Reading a nanobody interface on a ChrR cupin-like domain

A leucine in a loop near the end of the target chain is the landmark of this site, touched by both CDR1 and CDR2 of the starting nanobody. The target is a ChrR Cupin-like domain-containing protein from Pseudomonadota, possibly just one domain of it, and the binder is a 124-residue VHH. Every structure and binding outcome here comes from computation, with no experimental measurement behind it.

Target sequence: MQISYETKASDSKIFSIFDKSWRDENLDWQPYSSDGRSNVDIVRLYDDRRNGVGPAGALLRYAPGASVPAHLHPGTELILVLEGELINDAGVHPAGTLEICAVGSIHTLSSKKGCIFLVIWEQPVQRLDE

Starting binder: QVQLVESGGSLVQPGGSLRLSCAASGRTDNLFLMGWFRQAPGKEREFVAAILWKSGKINYADSAKGRFTLSRDNTKNTVYLQMNSLKPDDTAVYYCAAAIRLREGGRTKYLRYWGQGTQVTVSS

Co-folded model of the target and the binder:
């Protein structure tokens, strides 16, 4: 069974993101290598950015062993783990964990076993190369 | 604990220049990044520029490129923001930011600190 991204007579898009079978059947994952990412895929849920500024939302999928280098958060970032485990500076976080990254914060992310999470960016992140 | 002290905010005419400074004190041994954010009335705080302390690499927001220059004095743990060709849209409180990189229990943590801000007003 598939759920349309748009309901009749509505501008809303509906995603059954907790339903693994729904995700496996309905999401179009694309490689996401920007900002130093490797082994990461993305499904963009919405993208309201103009000239590199503004909010966006996506699902991210980390393959086992994936990592991203340190990023500065110019705006607030929300992360909700949907599947697997996400590693940050506070530890290992299973599905159901919500992280709120404050403006000006910095983190690295990785996953040993792989994971899928929802991300909402109020502003695009800034890559920090050492 | 890290303390940040900004200075240099002022009233300036469009097209003018200002230089902001921010000195970090306290526990700065593991200083990772220093930089600037700004917040205009009724808007969210936004990134302006930051420098990675070890490498010296600088990142600028698109709105700052070409007009603003970030520099530092390592011996004083101080960053400077030279702002040229100022526009009314640059009016904001400018906040110094710093981050400390620590290892705790085998994990890397980033602790972020803010200054109290310095007002920049660009008006004719």
């Amino acid at each position: 069974m598939q759920i349309s991204y748009e309901t009749k007579a509505s501008d809303s898009k509906i995603f059954s993101i907790f339903d693994k079978s729904w995700r496996d059947e309905n999401l179009d994952w694309q490689p996401y290598s920007s900002d130093g990412r490797s082994n990461v895929d993305i499904v963009r849920l919405y993208d309201d950015r103009r000239n590199g500024v503004g909010p966006a939302g996506a699902l991210l999928r980390y393959a086992p062993g994936a990592s991203v280098p340190a990023h500065l958060h110019p705006g607030t970032e929300l992360i909700l783990v949907l599947e697997g485990e996400l590693i940050n500076d506070a530890g290992v976080h299973p599905a159901g964990t919500l992280e709120i990254c404050a403006v000006g914060s910095i983190h690295t992310l990785s996953s040993k076993k792989g994971c899928i999470f929802l991300v909402i960016w109020e502003q695009p992140v800034q890559r920090l190369d050492e | 604990q890290v303390q940040l002290v900004e200075s240099g905010g002022s009233l300036v005419q469009p097209g003018g220049s200002l230089r902001l400074s921010c000195a970090a004190s306290g526990r700065t041994d593991n200083l990772f990044l220093m930089g600037w954010f700004r917040q205009a009335p009724g808007k969210e705080r936004e990134f302006v520029a930051a420098i990675l302390w070890k490498s010296g690499k600088i990142n600028y927001a698109d709105s700052a490129k070409g007009r603003f220059t970030l520099s530092r004095d390592n011996t004083k743990n101080t960053v400077y923001l030279q702002m040229n060709s100022l526009k009314p849209d640059d009016t904001a409180v400018y906040y110094c930011a710093a981050a400390i990189r620590l290892r705790e229990g085998g994990r890397t943590k980033y602790l972020r600190y803010w200054g109290q801000g310095t007002q920049v007003t660009v008006s004719s």

Residues are numbered sequentially along each chain, without an antibody numbering scheme. The landmark is target Leu128, which meets binder Phe32, Leu33 and Leu52. Next to it, target Asp129 forms a salt bridge with binder Lys57. Binder framework residues Phe37 and Phe47 lie against target Leu72, while CDR3 reaches target Asp89 and the stretch from Val103 to Ile106. Each candidate makes one substitution in the running best, initially the starting binder, and is compared with it.

1. Is Y110N worth making in the binder? Probably not; binding is predicted to fall sharply. Binder Tyr110, in CDR3, rests against the hydrophobic side chain of target Ile106. Asparagine is shorter and polar, with little surface to offer such a partner, and the candidate has no reliable modelled pose. The starting binder remains the running best.

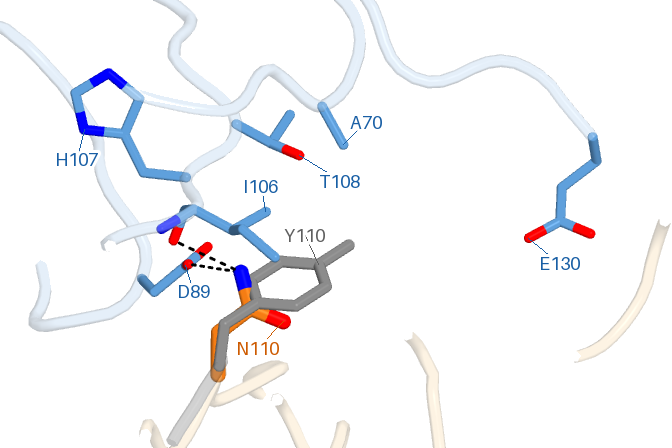
Y110N beside target Ala70, Ile106 and His107, with the old side chain gray, the new one orange and target residues blue. In every panel, a dashed line is a polar contact in that particular model; the description keeps to bonds found in a majority of the models.

2. Would Y110H be a step backward for this binder? Yes, predicted binding worsens greatly. Histidine keeps an aromatic ring where tyrosine meets target Ile106, but the ring is smaller and more polar. The complex cannot be modelled with confidence, which suggests that aromatic character alone is not enough. Tyr110 stays.

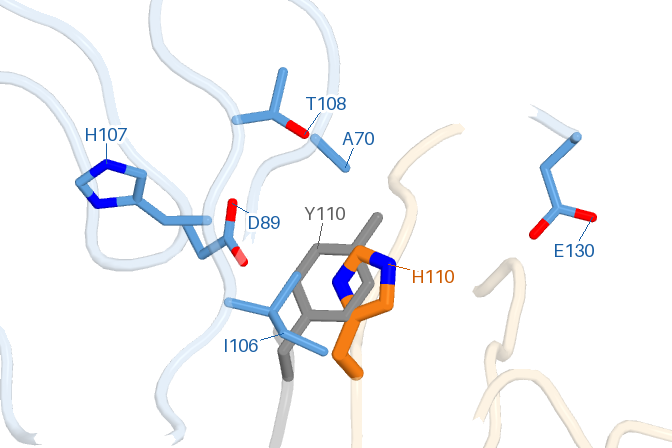
Y110H with target Ala70, Asp89, Ile106 and His107.

3. Does the Y110F variant represent an improvement in binding to the target? No; predicted binding is about the same. Phenylalanine keeps the contact with target Ile106 and also touches Ala70 and His107. Since it is tyrosine without the hydroxyl, the six-membered ring appears to be the part that matters. The extra contacts bring no clear gain, so the running best is unchanged.

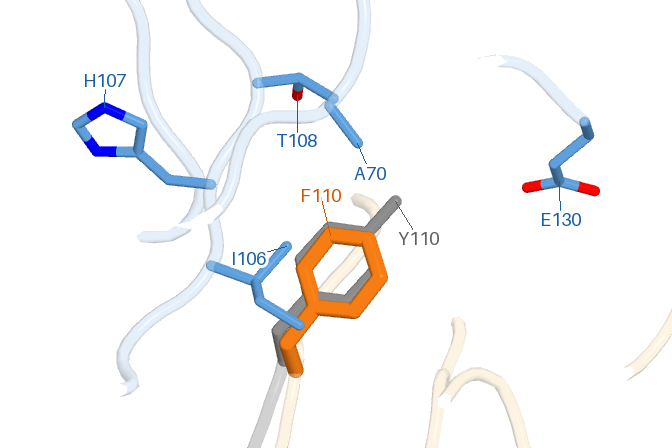
Y110F among target Ala70, Ile106 and His107.

4. If the binder carried L52V, would its binding to the target get stronger? Yes, it is predicted to strengthen. In CDR2, leucine touches target Leu128 and Asp129, whereas the shorter valine keeps just the hydrophobic partner, Leu128. Binder Asn59 gains a hydrogen bond to target Gln126, although binder Glu44 also comes near the like charge of target Glu122. A more compact side chain may let CDR2 settle better against the target loop. L52V enters the running best.

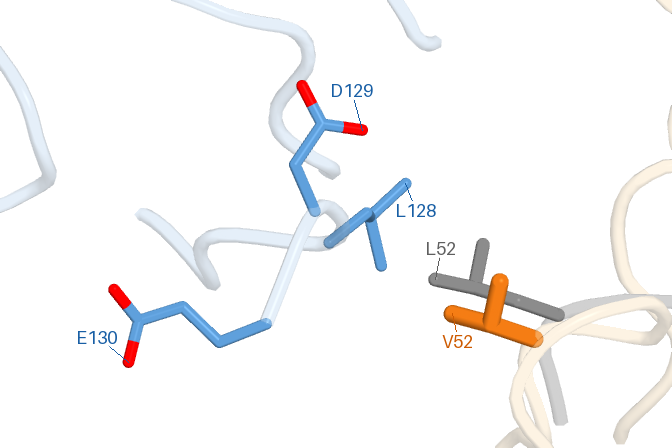
L52V next to target Leu128, Asp129 and Glu130.

5. What about K57S, is that worthwhile? Probably, yes; a gain in binding is predicted. In the running best, CDR2 residue Lys57 no longer holds its original salt bridge, or any steady target contact. Serine sits against target Asp129, and a small polar group plausibly suits that spot better than a long, mobile chain. Elsewhere, binder Leu33 gains contact with target Ile106, and binder Tyr110 loses a contact with target Ala70. K57S is carried forward.

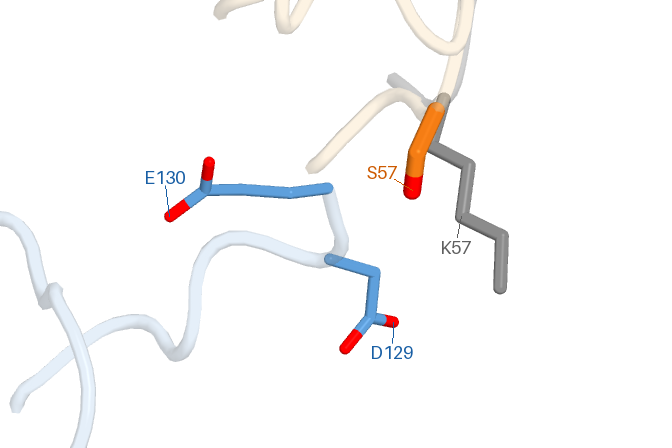
K57S near target Asp129 and Glu130.

6. Would V52G set the binder back? Yes, a large loss of binding is predicted. Valine leans on target Leu128, but glycine has no side chain and only grazes Asp129. The binder also loses the contacts of Leu33 with target Ile106 and Ser57 with target Asp129, along with Asn59's hydrogen bond to target Gln126. New contacts, including a backbone hydrogen bond between binder Ser55 and target Glu130, apparently cannot make up for this. Val52 stays.

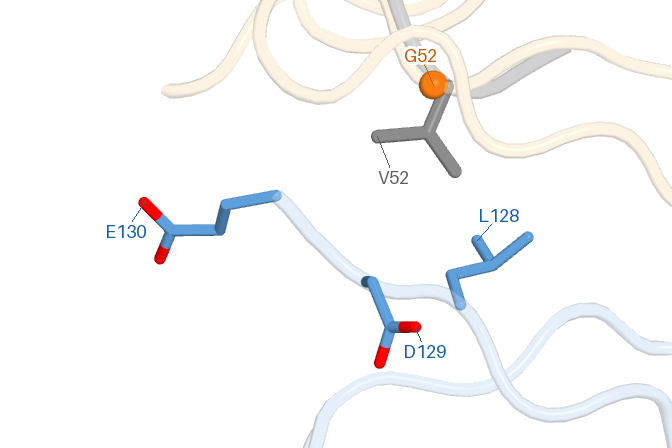
V52G alongside target Leu128, Asp129 and Glu130.

7. Does V52Y improve binding to the target? No, it is a major predicted regression. Tyrosine puts a bulky ring where valine fits against target Leu128, and no trustworthy pose emerges. Crowding is a reasonable guess, since even leucine does less well than valine here. The running best keeps Val52.

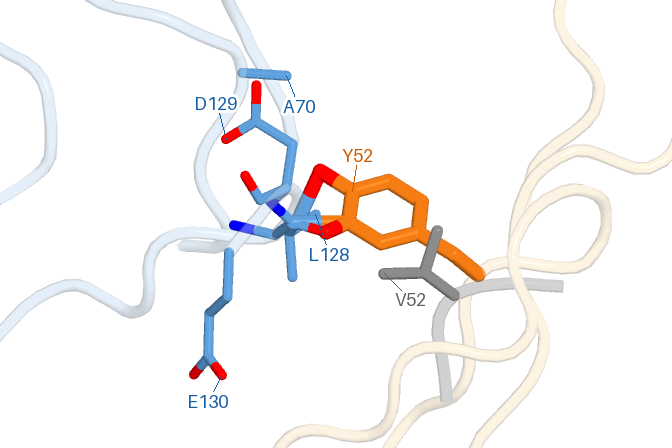
V52Y with target Ala70, Leu128, Asp129 and Glu130.

8. If the binder carried N59W, would it hold the target more tightly? No, predicted binding weakens drastically. Asn59, in CDR2, hydrogen-bonds to target Gln126 and to the backbone of target Arg127. Its small amide can both donate and accept hydrogen bonds, an arrangement that the much larger tryptophan cannot copy. The model gives no dependable placement for this candidate, and Asn59 is retained.

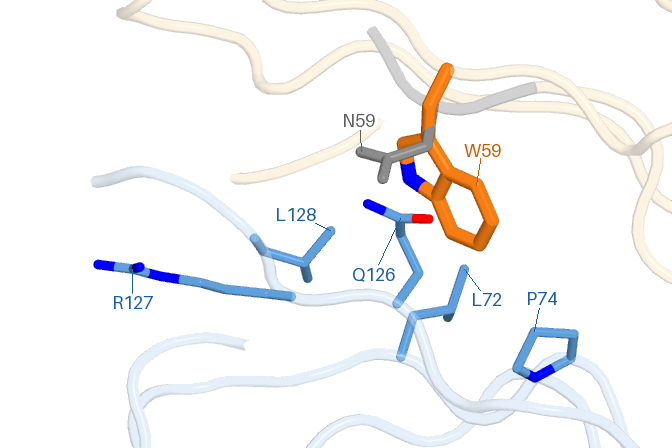
N59W near target Leu72, Pro74, Gln126, Arg127 and Leu128.

9. Is Y110R worth a try? Probably not; binding is predicted to drop steeply. In the running best, Tyr110 lies against target Ile106 and His107. Arginine has plenty of length, but it is flexible and charged, probably a poor replacement for a rigid ring on a largely nonpolar surface. Its pose is left uncertain, and tyrosine stays.

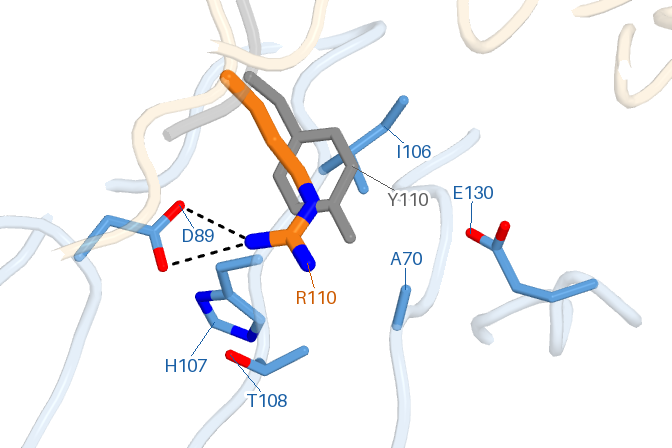
Y110R beside target Asp89, Ile106, His107 and Glu130.

10. Would R112T be a step backward? No, it is a predicted step forward. CDR3 residue Arg112 touches target Gly104 but, in the running best, makes no hydrogen bond to the target. Threonine keeps that contact and adds a hydrogen bond to the Gly104 backbone. Glycine leaves the main chain accessible, which likely favors a short polar partner able to approach closely. R112T joins the running best.

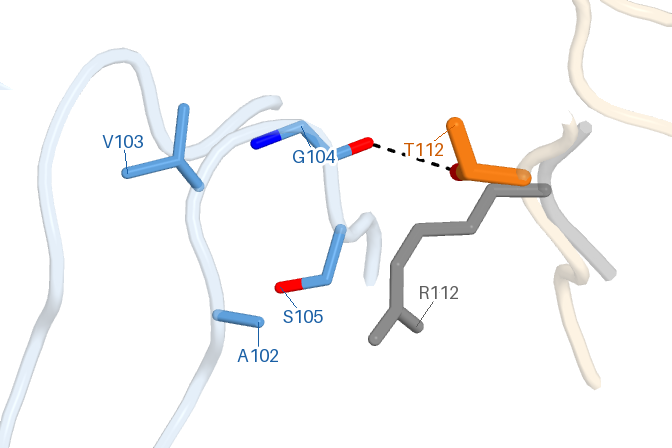
R112T against the target segment from Ala102 to Ser105.

11. Does the S57A variant represent an improvement? No, the prediction is a regression. Alanine still touches target Asp129, as serine does, but binder Asn59 loses its hydrogen bonds to target Gln126 and the Arg127 backbone. The substitution removes only a hydroxyl, so that group may help position this part of CDR2, though the contacts do not show how. Ser57 stays.

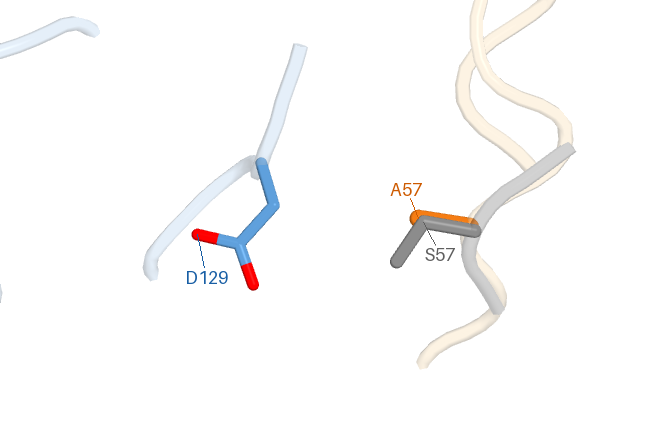
S57A beside target Asp129.

12. With S55M, would binding get stronger? No, it is expected to become much weaker. Ser55, in CDR2, hydrogen-bonds to the backbone of target Asp129 and touches Glu130. Methionine keeps the Glu130 contact but loses the hydrogen bond, and binder Asn59 lets go of the target's Arg127 backbone. A long nonpolar side chain seems ill suited to this acidic end of the target. Ser55 is kept.

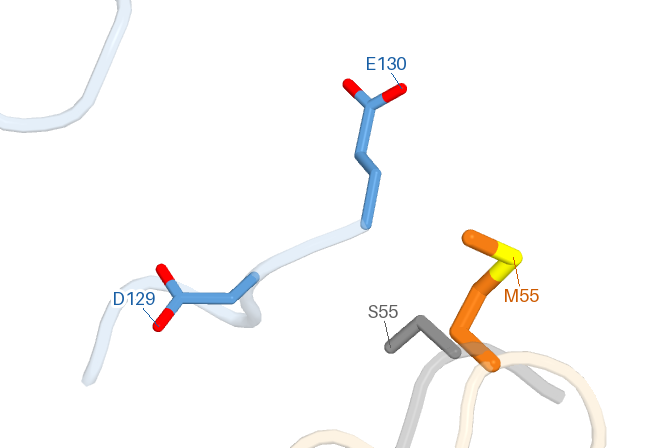
S55M with target Asp129 and Glu130.

13. Is V52L, which restores the original residue, worth making? Probably not; a large fall in binding is predicted. Leucine keeps valine's contact with target Leu128 and again reaches Asp129. Meanwhile, binder Ser55 loses its hydrogen bond to the Asp129 backbone and its contact with Glu130, and binder Ser57 parts from Asp129. One extra carbon seems enough to hold the neighboring serines away from the target. Val52 remains.

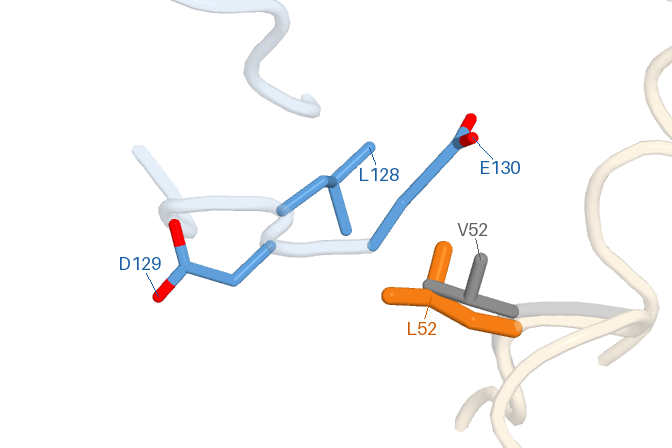
V52L next to target Leu128, Asp129 and Glu130.

14. Would S57D be a step backward for the binder? Yes, modelled binding worsens. Where serine rests against target Asp129, aspartate brings a second negative charge, and the carboxylates probably repel. As with alanine at this position, binder Asn59 loses its hydrogen bonds to target Gln126 and the Arg127 backbone, so charge may be only part of the explanation. The running best keeps Ser57.

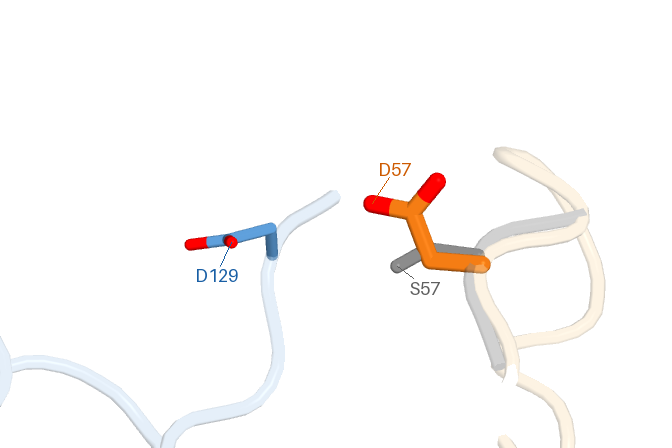
S57D near target Asp129.

15. Does Y110L improve on the running best? No, predicted binding is far poorer. Tyr110 here contacts target Ala70 and Ile106, both nonpolar, so leucine might seem a natural match. Yet the candidate cannot be placed on the target with any assurance. Given that phenylalanine is tolerated, the site seems to need the reach and flat face of the ring as well as hydrophobicity. Tyr110 stays.

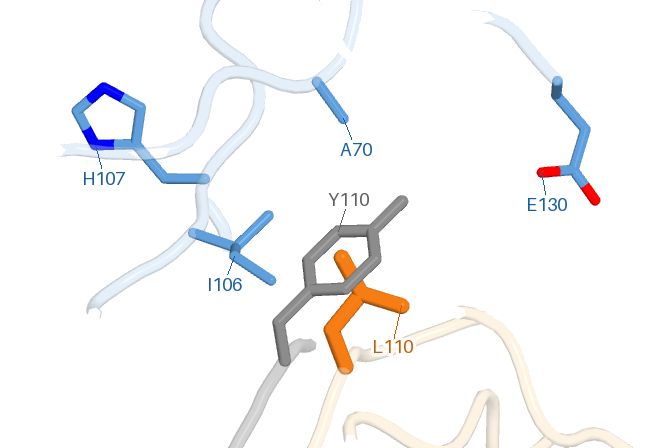
Y110L among target Ala70, Ile106, His107 and Glu130.

16. If the binder carried R101S, would its binding strengthen? No, it is predicted to weaken instead. Arg101, in CDR3, forms a salt bridge with target Glu130. Serine is short and uncharged, and makes no lasting contact with the target. Losing the charge pair is the likely cost, and Arg101 is retained.

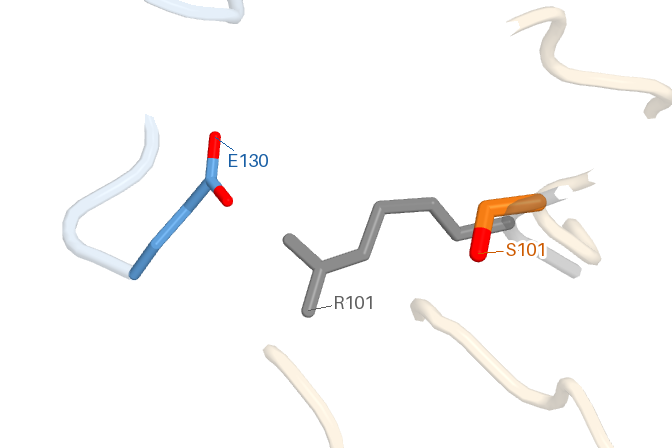
R101S with target Glu130.

17. Is R101N worth making? Probably not; binding is predicted to decline. Asparagine is somewhat longer than serine and can form hydrogen bonds, but it too loses the salt bridge to target Glu130 and finds no steady partner. Polarity alone apparently cannot replace arginine's reach and positive charge. The running best is unchanged.

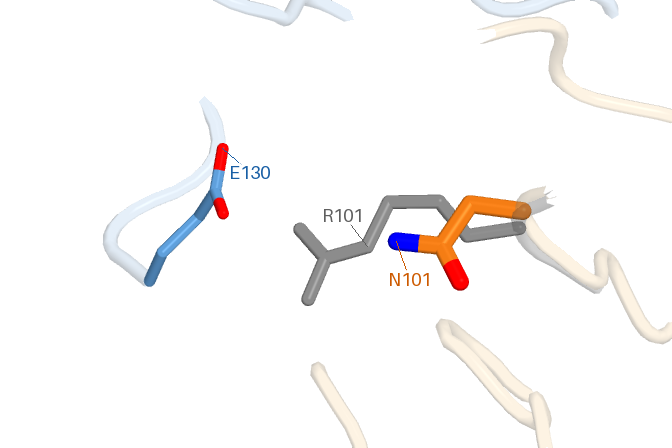
R101N with target Glu130.

The best design overall carries L52V, K57S and R112T. It is predicted to bind far better than the starting nanobody, and its interface is modelled with confidence.

Final binder: QVQLVESGGSLVQPGGSLRLSCAASGRTDNLFLMGWFRQAPGKEREFVAAIVWKSGSINYADSAKGRFTLSRDNTKNTVYLQMNSLKPDDTAVYYCAAAIRLREGGRTKYLTYWGQGTQVTVSS

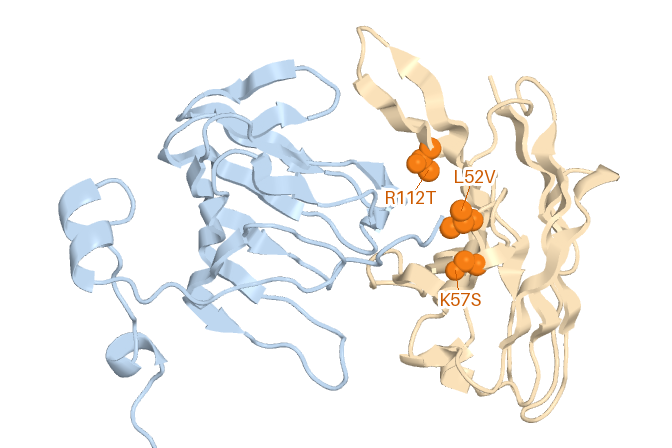
The whole final complex, with the target pale blue, the binder pale orange and the side chains that differ from the start as orange spheres.

What does this target want from a binder? Along its loop from Gln126 to Glu130, the predictions favor a close-fitting CDR2. Binder position 52 does best with a compact hydrophobic valine against target Leu128. Serines at 55 and 57 suit target Asp129, and Asn59 supplies hydrogen bonds to target Gln126 and the Arg127 backbone. These residues appear to work together, since changes at 52, 55 or 57 often disturb a neighbor's contacts.

In CDR3, the predictions favor a long, positive side chain at 101 for target Glu130, tyrosine or phenylalanine at 110 against target Ile106, and a short, polar threonine at 112 for the backbone of target Gly104. Binder Phe32, Leu33, Phe37, Phe47, Arg107, Lys109 and Trp114 also line the modelled interface, but no candidate tests them, or the like-charge pairing of binder Glu44 with target Glu122.

The predictions argue against making position 52 larger or stripping its side chain, putting bulky nonpolar groups at 55 or 59, replacing the serine at 57 with alanine or an acid, and removing the charge at 101. At 110, every tested residue without a six-membered aromatic ring brings a large predicted loss.